# Fitting a helical minibinder to GrpE

This site on GrpE, a nucleotide exchange factor from Xanthomonadaceae, poses a problem of mixed chemistry. Leucine, valine and aromatic side chains lie along its helices, interspersed with charged residues, and a binder has to cover the nonpolar surface while leaving those charges paired or in water. The effects reported here come from a model that predicts structures, and real binding may differ.

Target sequence: MTQPPAAVTPAVVDLAVDAWKLARLFERVVARLDAGEQGRYVNQARFLLRRIDATLEAAGARLVSIEGQVFEPGQAATPLNLADFDADTPLVVAQMLEPIVMGREGVLRMGTMLLQPRPQGASP

Starting binder, 78 residues: MEEEVVKKFLVFLVAILRGDGGSMYKIFKKIDKLTKKELKILVKLFFALFNAFLFFEEDESERRRRRRRRRRRRRRRR

Predicted complex (target, then binder):
């Protein structure tokens, strides 16, 4: 029979992604402040992100970031700048622009990301 | 100066609601060009927005059931 619990809806996913973007913008602004000024703001973005995670988890979903991972074509995120690099250039995920949303059955929403060449010490 | 930063903040909010990853990248680039003075104003706007939504704190000093009272009176802010 059917009695879906708190199922994740597209509206909930949309709001969670938008809130995530807001927190990421805030983090980027804070990172550009002088180091002595950053401390009062750092926790606010983290609290928002934790609240988003808790809401989504209750509905059976979670946000995933692959920042820092080696780029692989099968990842659940679309790179916006892949064409800037030669096919043989080793790449890592420089930053996530939209998060991956995972549900119980797989990917609910593809993420979006930027790539960069592997850090210098990782040259072939 | 503050009025111009407020306009940029509102444009960023609209772009988040209507945009995709490309819009985020464009916003990041605009933030990277802001002066420290503009960034300090912008960070305060984000901070105020988060406080209005989180209705944070004061969590320990405000353990007196603020939820139930719904905060009908003016509060001090920090």
């Amino acid at each position: 029979m059917t009695q879906p619990p708190a199922a994740v809806t597209p509206a909930v996913v949309d709001l969670a992604v938008d809130a995530w973007k807001l927190a990421r913008l805030f983090e980027r602004v804070v990172a550009r402040l002088d180091a002595g000024e950053q401390g009062r703001y750092v926790n606010q973005a983290r609290f928002l992100l934790r609240r988003i995670d808790a809401t989504l988890e209750a509905a059976g979903a979670r946000l995933v970031s692959i920042e820092g991972q080696v780029f692989e074509p099968g990842q659940a995120a679309t790179p916006l700048n892949l064409a800037d690099f030669d096919a043989d250039t080793p790449l890592v995920v420089a930053q996530m622009l939209e998060p991956i949303v995972m549900g119980r059955e797989g990917v609910l929403r593809m993420g979006t990301m930027l790539l960069q060449p592997r850090p210098q010490g990782a040259s072939p | 100066m503050e009025e111009e930063v407020v306009k940029k903040f509102l444009v960023f909010l609209v772009a988040i609601l209507r945009g995709d990853g490309g819009s985020m990248y464009k916003i990041f680039k605009k933030i990277d060009k802001l002066t420290k003075k503009e960034l300090k104003i912008l960070v305060k706007l984000f901070f105020a927005l988060f406080n209005a939504f989180l209705f944070f704190e004061e969590d320990e000093s405000e353990r007196r059931r603020r939820r139930r009272r719904r905060r009908r009176r003016r509060r001090r802010r920090r």

Edits always refer to the binder, and each design is made from and compared with the current lead, initially the starting binder.

## The third helix and the patch around target Phe26 and Val29

L42F, in the binder's third helix, is expected to leave affinity about the same. Both leucine and phenylalanine rest against target Val29, so the larger ring finds no additional partner. The lead keeps Leu42.

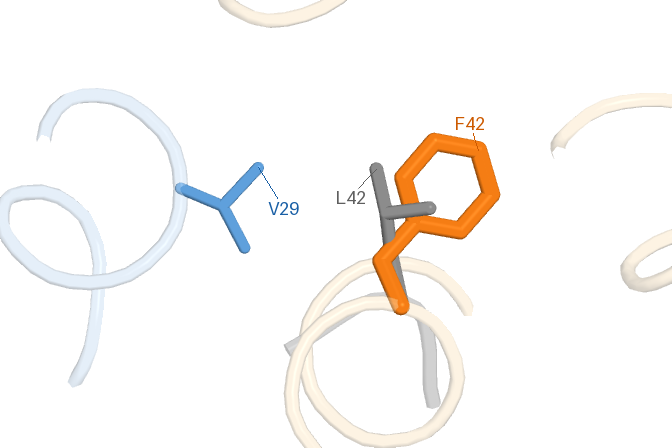
L42F beside target Val29, with the old side chain in gray, the new one in orange and the target in blue. Only one of the repeated predictions is pictured each time, with dashes for its possible hydrogen bonds; the text follows the consensus of the predictions, so the two can differ.

F46H makes the design far less likely to bind, by the model. Binder Phe46 lies against target Leu25, Phe26 and Val29. Histidine gives up Val29 for target Leu22, donating a hydrogen bond to its backbone, but that bond probably cannot repay the cost of burying a polar ring among nonpolar groups.

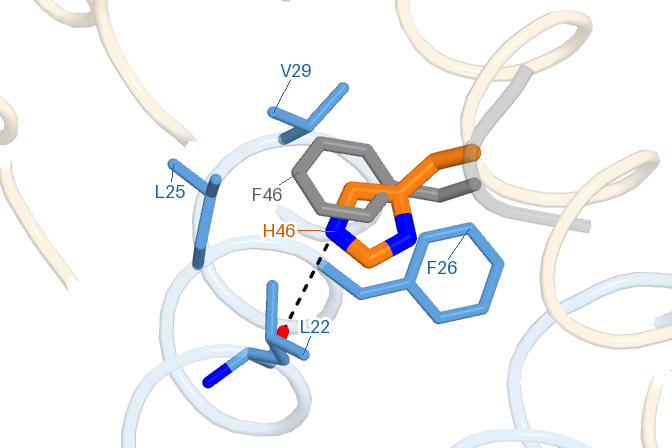
F46H among target Leu22, Leu25, Phe26 and Val29.

Together, K33I, L34Q, F50A and L54F are expected to reduce affinity sharply, and the model cannot place this binder reliably. Alanine removes the ring that binder Phe50 sets against target Leu22, Phe26 and Leu48. That is a plausible cause, although the other edits may contribute.

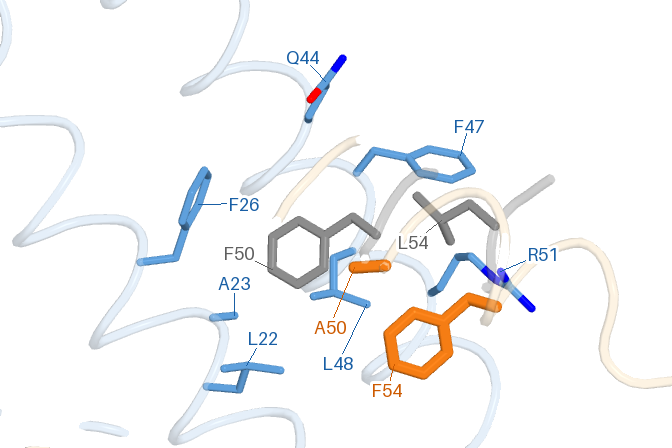
F50A and L54F with target Leu22, Phe26, Phe47 and Leu48.

## The edges of the patch and the connecting loop

The combination of F28L, K40R, E57I and R65N is expected to enhance affinity, and it becomes the current lead. In the second helix, binder Leu28 keeps contact with target Leu25 and Arg28 but not Gln95 or Leu97. In the third, binder Arg40 forms salt bridges with target Asp34 and Glu37, where lysine reaches only Glu37, as might be expected of arginine's broader charged group. Binder Ile57 grazes target Arg51, and position 65 has no stable contact either way. No edit can be credited alone, and all four are carried forward.

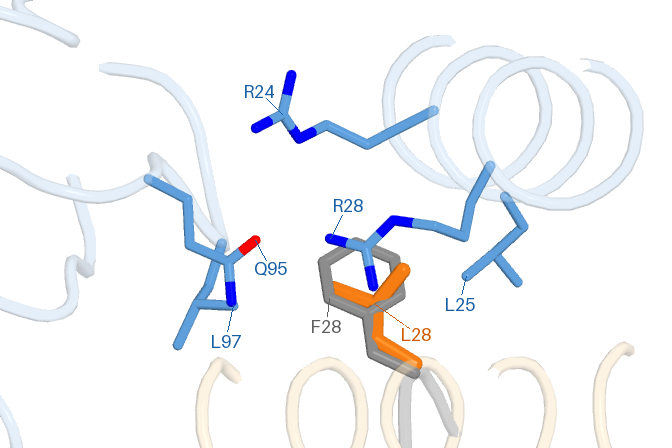
F28L near target Leu25, Arg28, Gln95 and Leu97.

With I57L, binding is about as likely as before, by the model. Leucine lies against target Arg51 and hydrogen bonds to it through the binder's backbone. This closer contact at the periphery brings no clear benefit, so Ile57 stays.

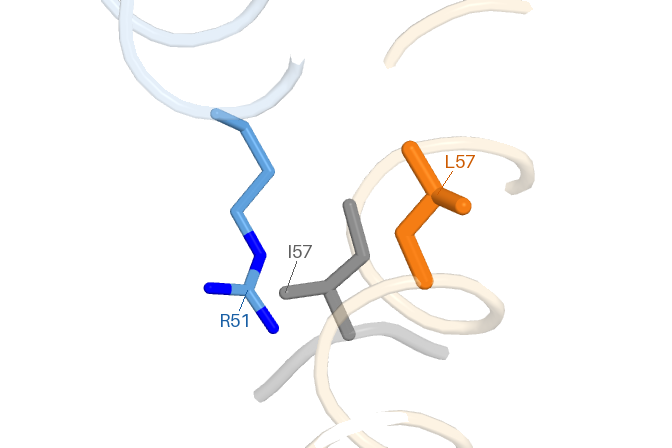
I57L beside target Arg51.

I27L, L39Q, F46I and I57V together make binding far less likely by the model, which finds no dependable arrangement for the complex. In the lead, binder Leu39 touches target Val29 and Arg32, and binder Phe46 covers the central patch. A polar glutamine and a smaller, branched isoleucine could both loosen this packing, but their effects are not separated.

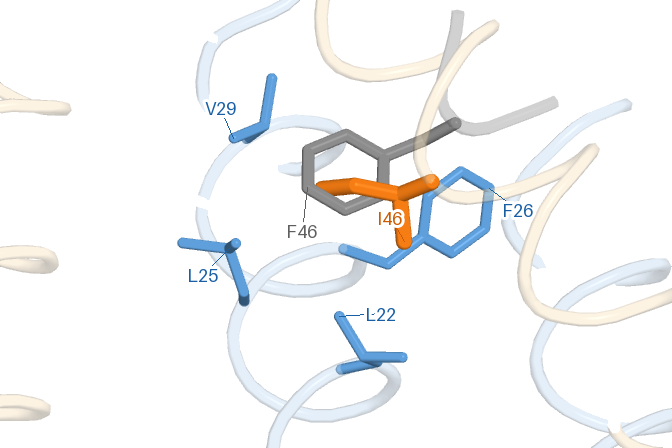
F46I with target Leu22, Leu25, Phe26 and Val29.

L34E, in the loop between the second and third helices, is expected to reduce affinity greatly. Binder Leu34 hydrogen bonds to target Arg32 through its backbone, which glutamate could also do, yet the variant cannot be placed with confidence. The contacts do not explain this; perhaps a charged side chain unsettles the loop.

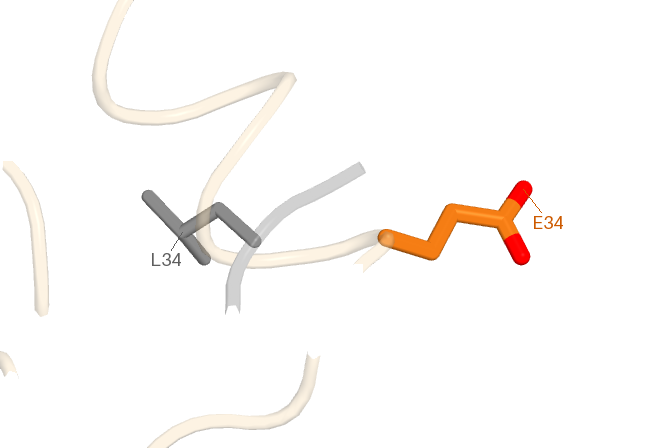
L34E, with the variant laid onto the earlier design's pose.

A design carrying R40P, L42Q, F50Y and L54I is much less likely to bind, by the model, and its position on the target is uncertain. Proline removes the side chain that pairs with target Asp34 and Glu37 and may distort the helix. Tyrosine also brings a hydroxyl to the largely nonpolar surroundings of binder Phe50. Any of the edits could share responsibility.

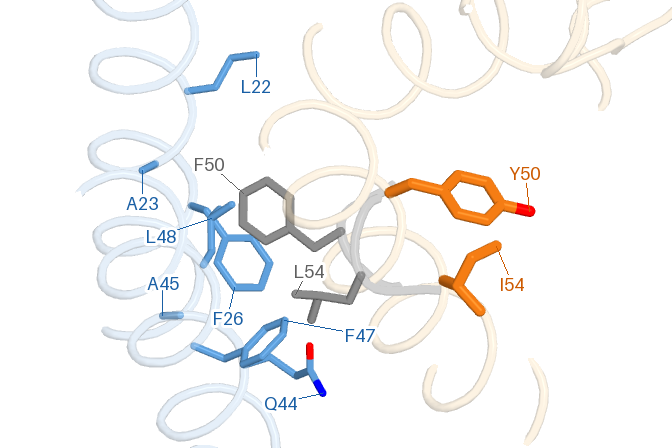
F50Y and L54I with target Leu22, Phe26, Gln44, Phe47 and Leu48.

## Along the second and third helices

F47D leaves expected affinity essentially unchanged. Binder Phe47 touches target Phe26, Tyr41 and Gln44, while aspartate loses Phe26, stays against Tyr41 and hydrogen bonds to Gln44. The polar contact may offset the lost packing. The edit is not kept.

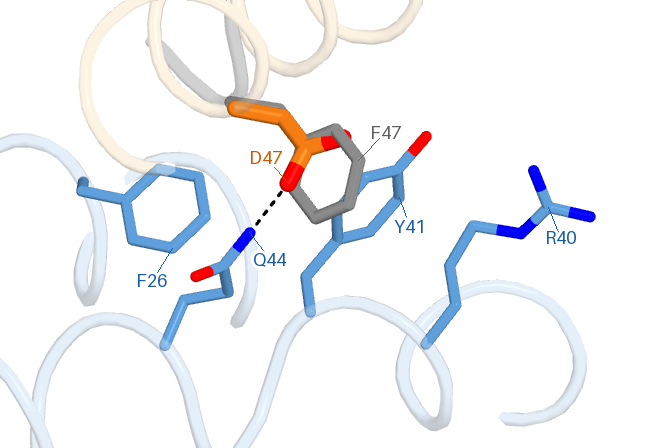
F47D near target Phe26, Tyr41 and Gln44.

A large drop in affinity is expected from I31P. Binder Ile31 fits against target Leu25, Arg28 and Val29, and its backbone hydrogen bonds to target Arg32. The variant has no reliable placement, probably because proline both shortens the side chain's reach and disrupts the second helix.

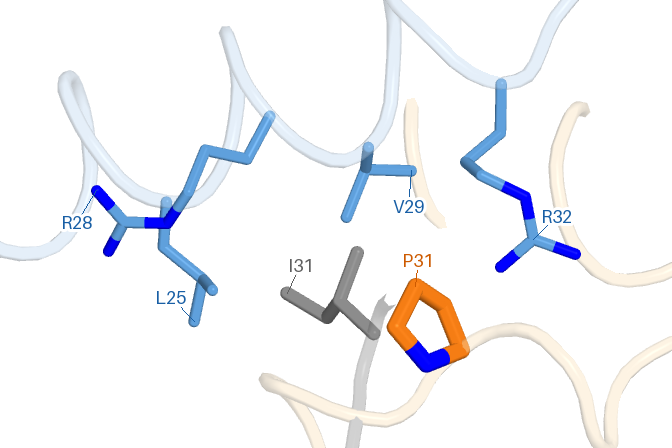
I31P with target Leu25, Arg28, Val29 and Arg32.

L39Y makes binding neither more nor less likely, by the model. Tyrosine keeps leucine's contacts with target Val29 and Arg32. That arginine loses hydrogen bonds to the backbone of binder Ile31 and Leu34 but gains a salt bridge to binder Asp32, apparently part of an even exchange. Leu39 remains in the lead.

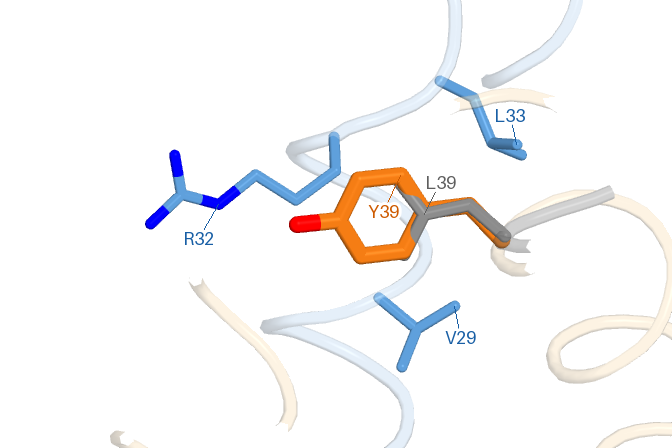
L39Y beside target Val29, Arg32 and Leu33.

Combining M24T, I27Y, L42D and L54T is expected to reduce affinity substantially. Binder Met24 spans target Lys21, Arg24, Leu25 and Leu97, a surface threonine hardly reaches. Binder Asp42 loses target Val29, and binder Thr54 only brushes target Phe47. Tyrosine at position 27 adds contact with target Val29, but this seems too little to replace the packing lost elsewhere.

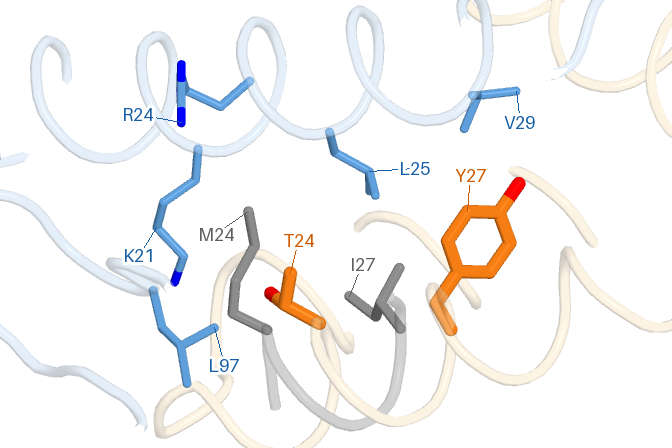
M24T and I27Y with target Lys21, Arg24, Leu25, Val29 and Leu97.

With L28Y, V43Y, F47S and F50W, the design is far less likely to bind, by the model. Binder Tyr28 reaches target Gln95 and Leu97, but binder Tyr43 loses target Val29, and serine at 47 makes only faint contact. Of the target pocket around binder Phe50, which includes Leu22, Ala23, Phe26 and Leu48, tryptophan retains only Leu48. The larger rings at 43 and 50 may fit poorly, though neither is tested alone.

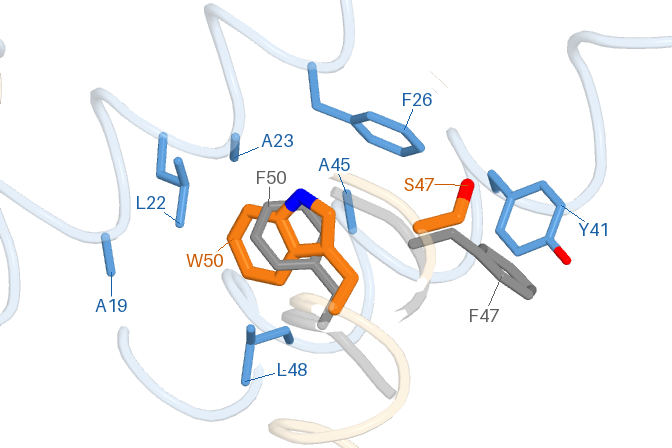
F50W and F47S with target Leu22, Phe26, Tyr41 and Leu48.

Little change in affinity is expected from I27L, F47I, N51D and L54E. Binder Leu27 still meets target Leu25, and binder Ile47 retains target Phe26 and Tyr41. Position 51 loses its hydrogen bond to target Gln44, while position 54 trades packing against target Phe47 for a salt bridge with target Arg51. Gains and losses may cancel, and the lead is unchanged.

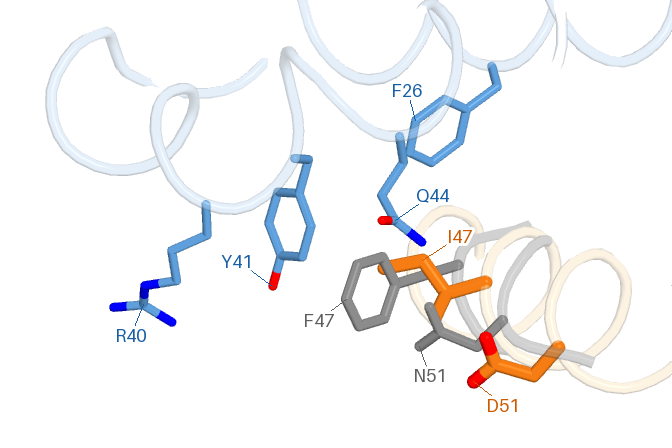
F47I and N51D near target Phe26, Tyr41 and Gln44.

## The first helix and target Leu22

I16A is expected to enhance affinity and is carried into the current lead. Binder Ile16 touches target Asp18, Lys21, Leu22 and Leu25, whereas alanine makes just a backbone hydrogen bond to Lys21. Its neighbours gain, however: binder Leu13 now meets target Leu22, and binder Leu17 meets target Asp18 and Leu22. The smaller side chain may let the first helix settle more favorably against the target.

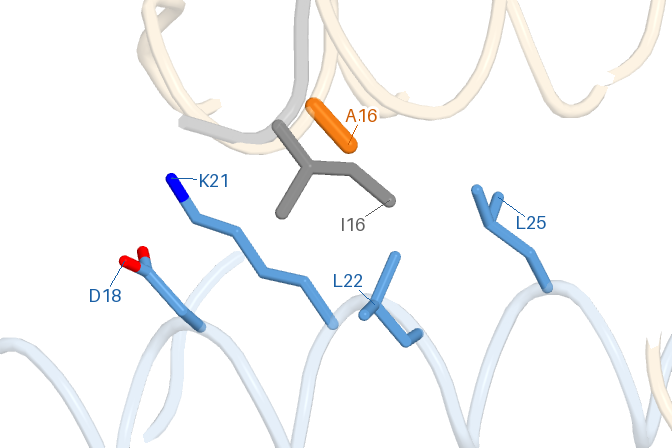
I16A with target Asp18, Lys21, Leu22 and Leu25.

## The central patch and the adjoining loop

V43L makes binding much less likely, by the model. Binder Val43 sits among target Phe26, Val29, Leu33 and Tyr41, and leucine keeps only the aromatic partners. Binder Leu42 also loses target Val29, and binder Asn51 its hydrogen bond to target Gln44. This suggests a tight space in which a longer, differently branched side chain displaces the helix.

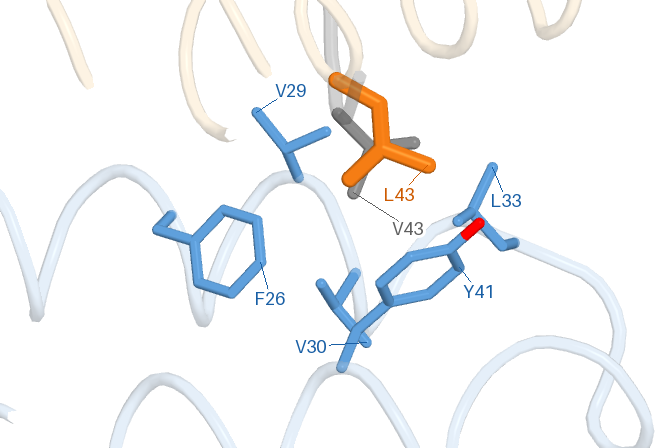
V43L among target Phe26, Val29, Leu33 and Tyr41.

G19A, I31V, F46K and L54R are together expected to reduce affinity severely, leaving no trustworthy model of the complex. Lysine puts a charge where binder Phe46 meets nonpolar target residues, a likely cost given the histidine result. The other edits may add to it, since binder Gly19 hydrogen bonds to target Lys21 from a loop and binder Ile31 and Leu54 both supply packing.

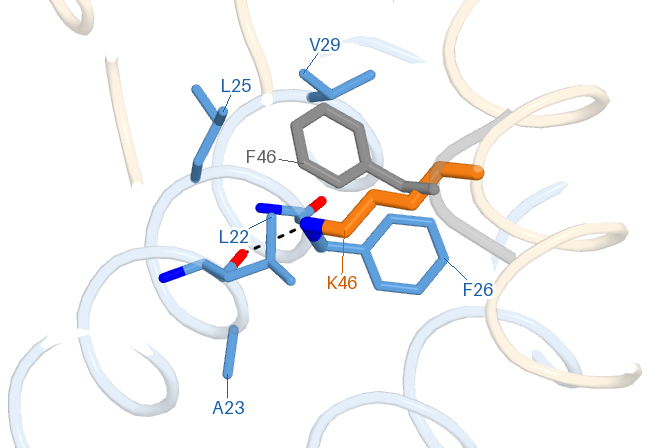
F46K with target Leu22, Leu25, Phe26 and Val29.

L34M has no appreciable effect on expected affinity and is not kept. Methionine preserves the backbone hydrogen bond to target Arg32. Set beside the glutamate result, this suggests that the loop prefers a nonpolar side chain here, even though its contact with the target runs through the backbone.

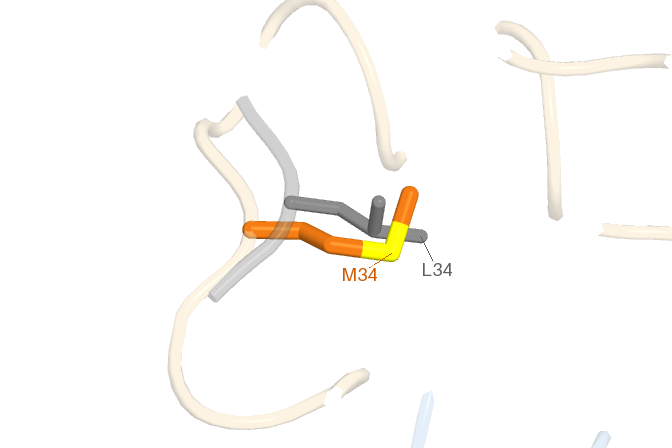
L34M in the binder's loop.

## The interface as a whole

The best design overall carries I16A, F28L, K40R, E57I and R65N. By the model, it is more likely to bind than the starting binder, and its interface is predicted with confidence.

Final sequence: MEEEVVKKFLVFLVAALRGDGGSMYKILKKIDKLTKKELRILVKLFFALFNAFLFFIEDESERRNRRRRRRRRRRRRR

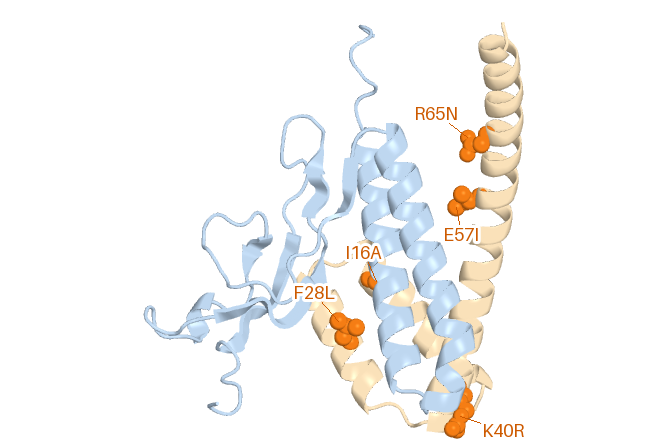
The final complex, with the target in pale blue, the binder in pale orange and side chains that differ from the start as orange spheres.

The predictions favor a closely fitted nonpolar core over target Leu22, Leu25, Phe26 and Val29. Single edits support phenylalanine at binder position 46, compact valine at 43 and isoleucine over proline at 31, with leucine or methionine at 34 in the loop beside target Arg32. Binder Phe50 and Met24 also appear to carry the interface, although that evidence comes from combined edits. At position 16, alanine is favored over isoleucine, with binder Leu13 and Leu17 supplying the packing.

The margins are more permissive. Binder positions 39 and 42 accept aromatic rings, 47 accepts aspartate, and 57 takes leucine or isoleucine. Arginine at 40 complements target Asp34 and Glu37, though its benefit is not isolated. The predictions argue against polar or charged groups at binder position 46, extra bulk at 43, a negative charge at 34 and proline within the contacting helices.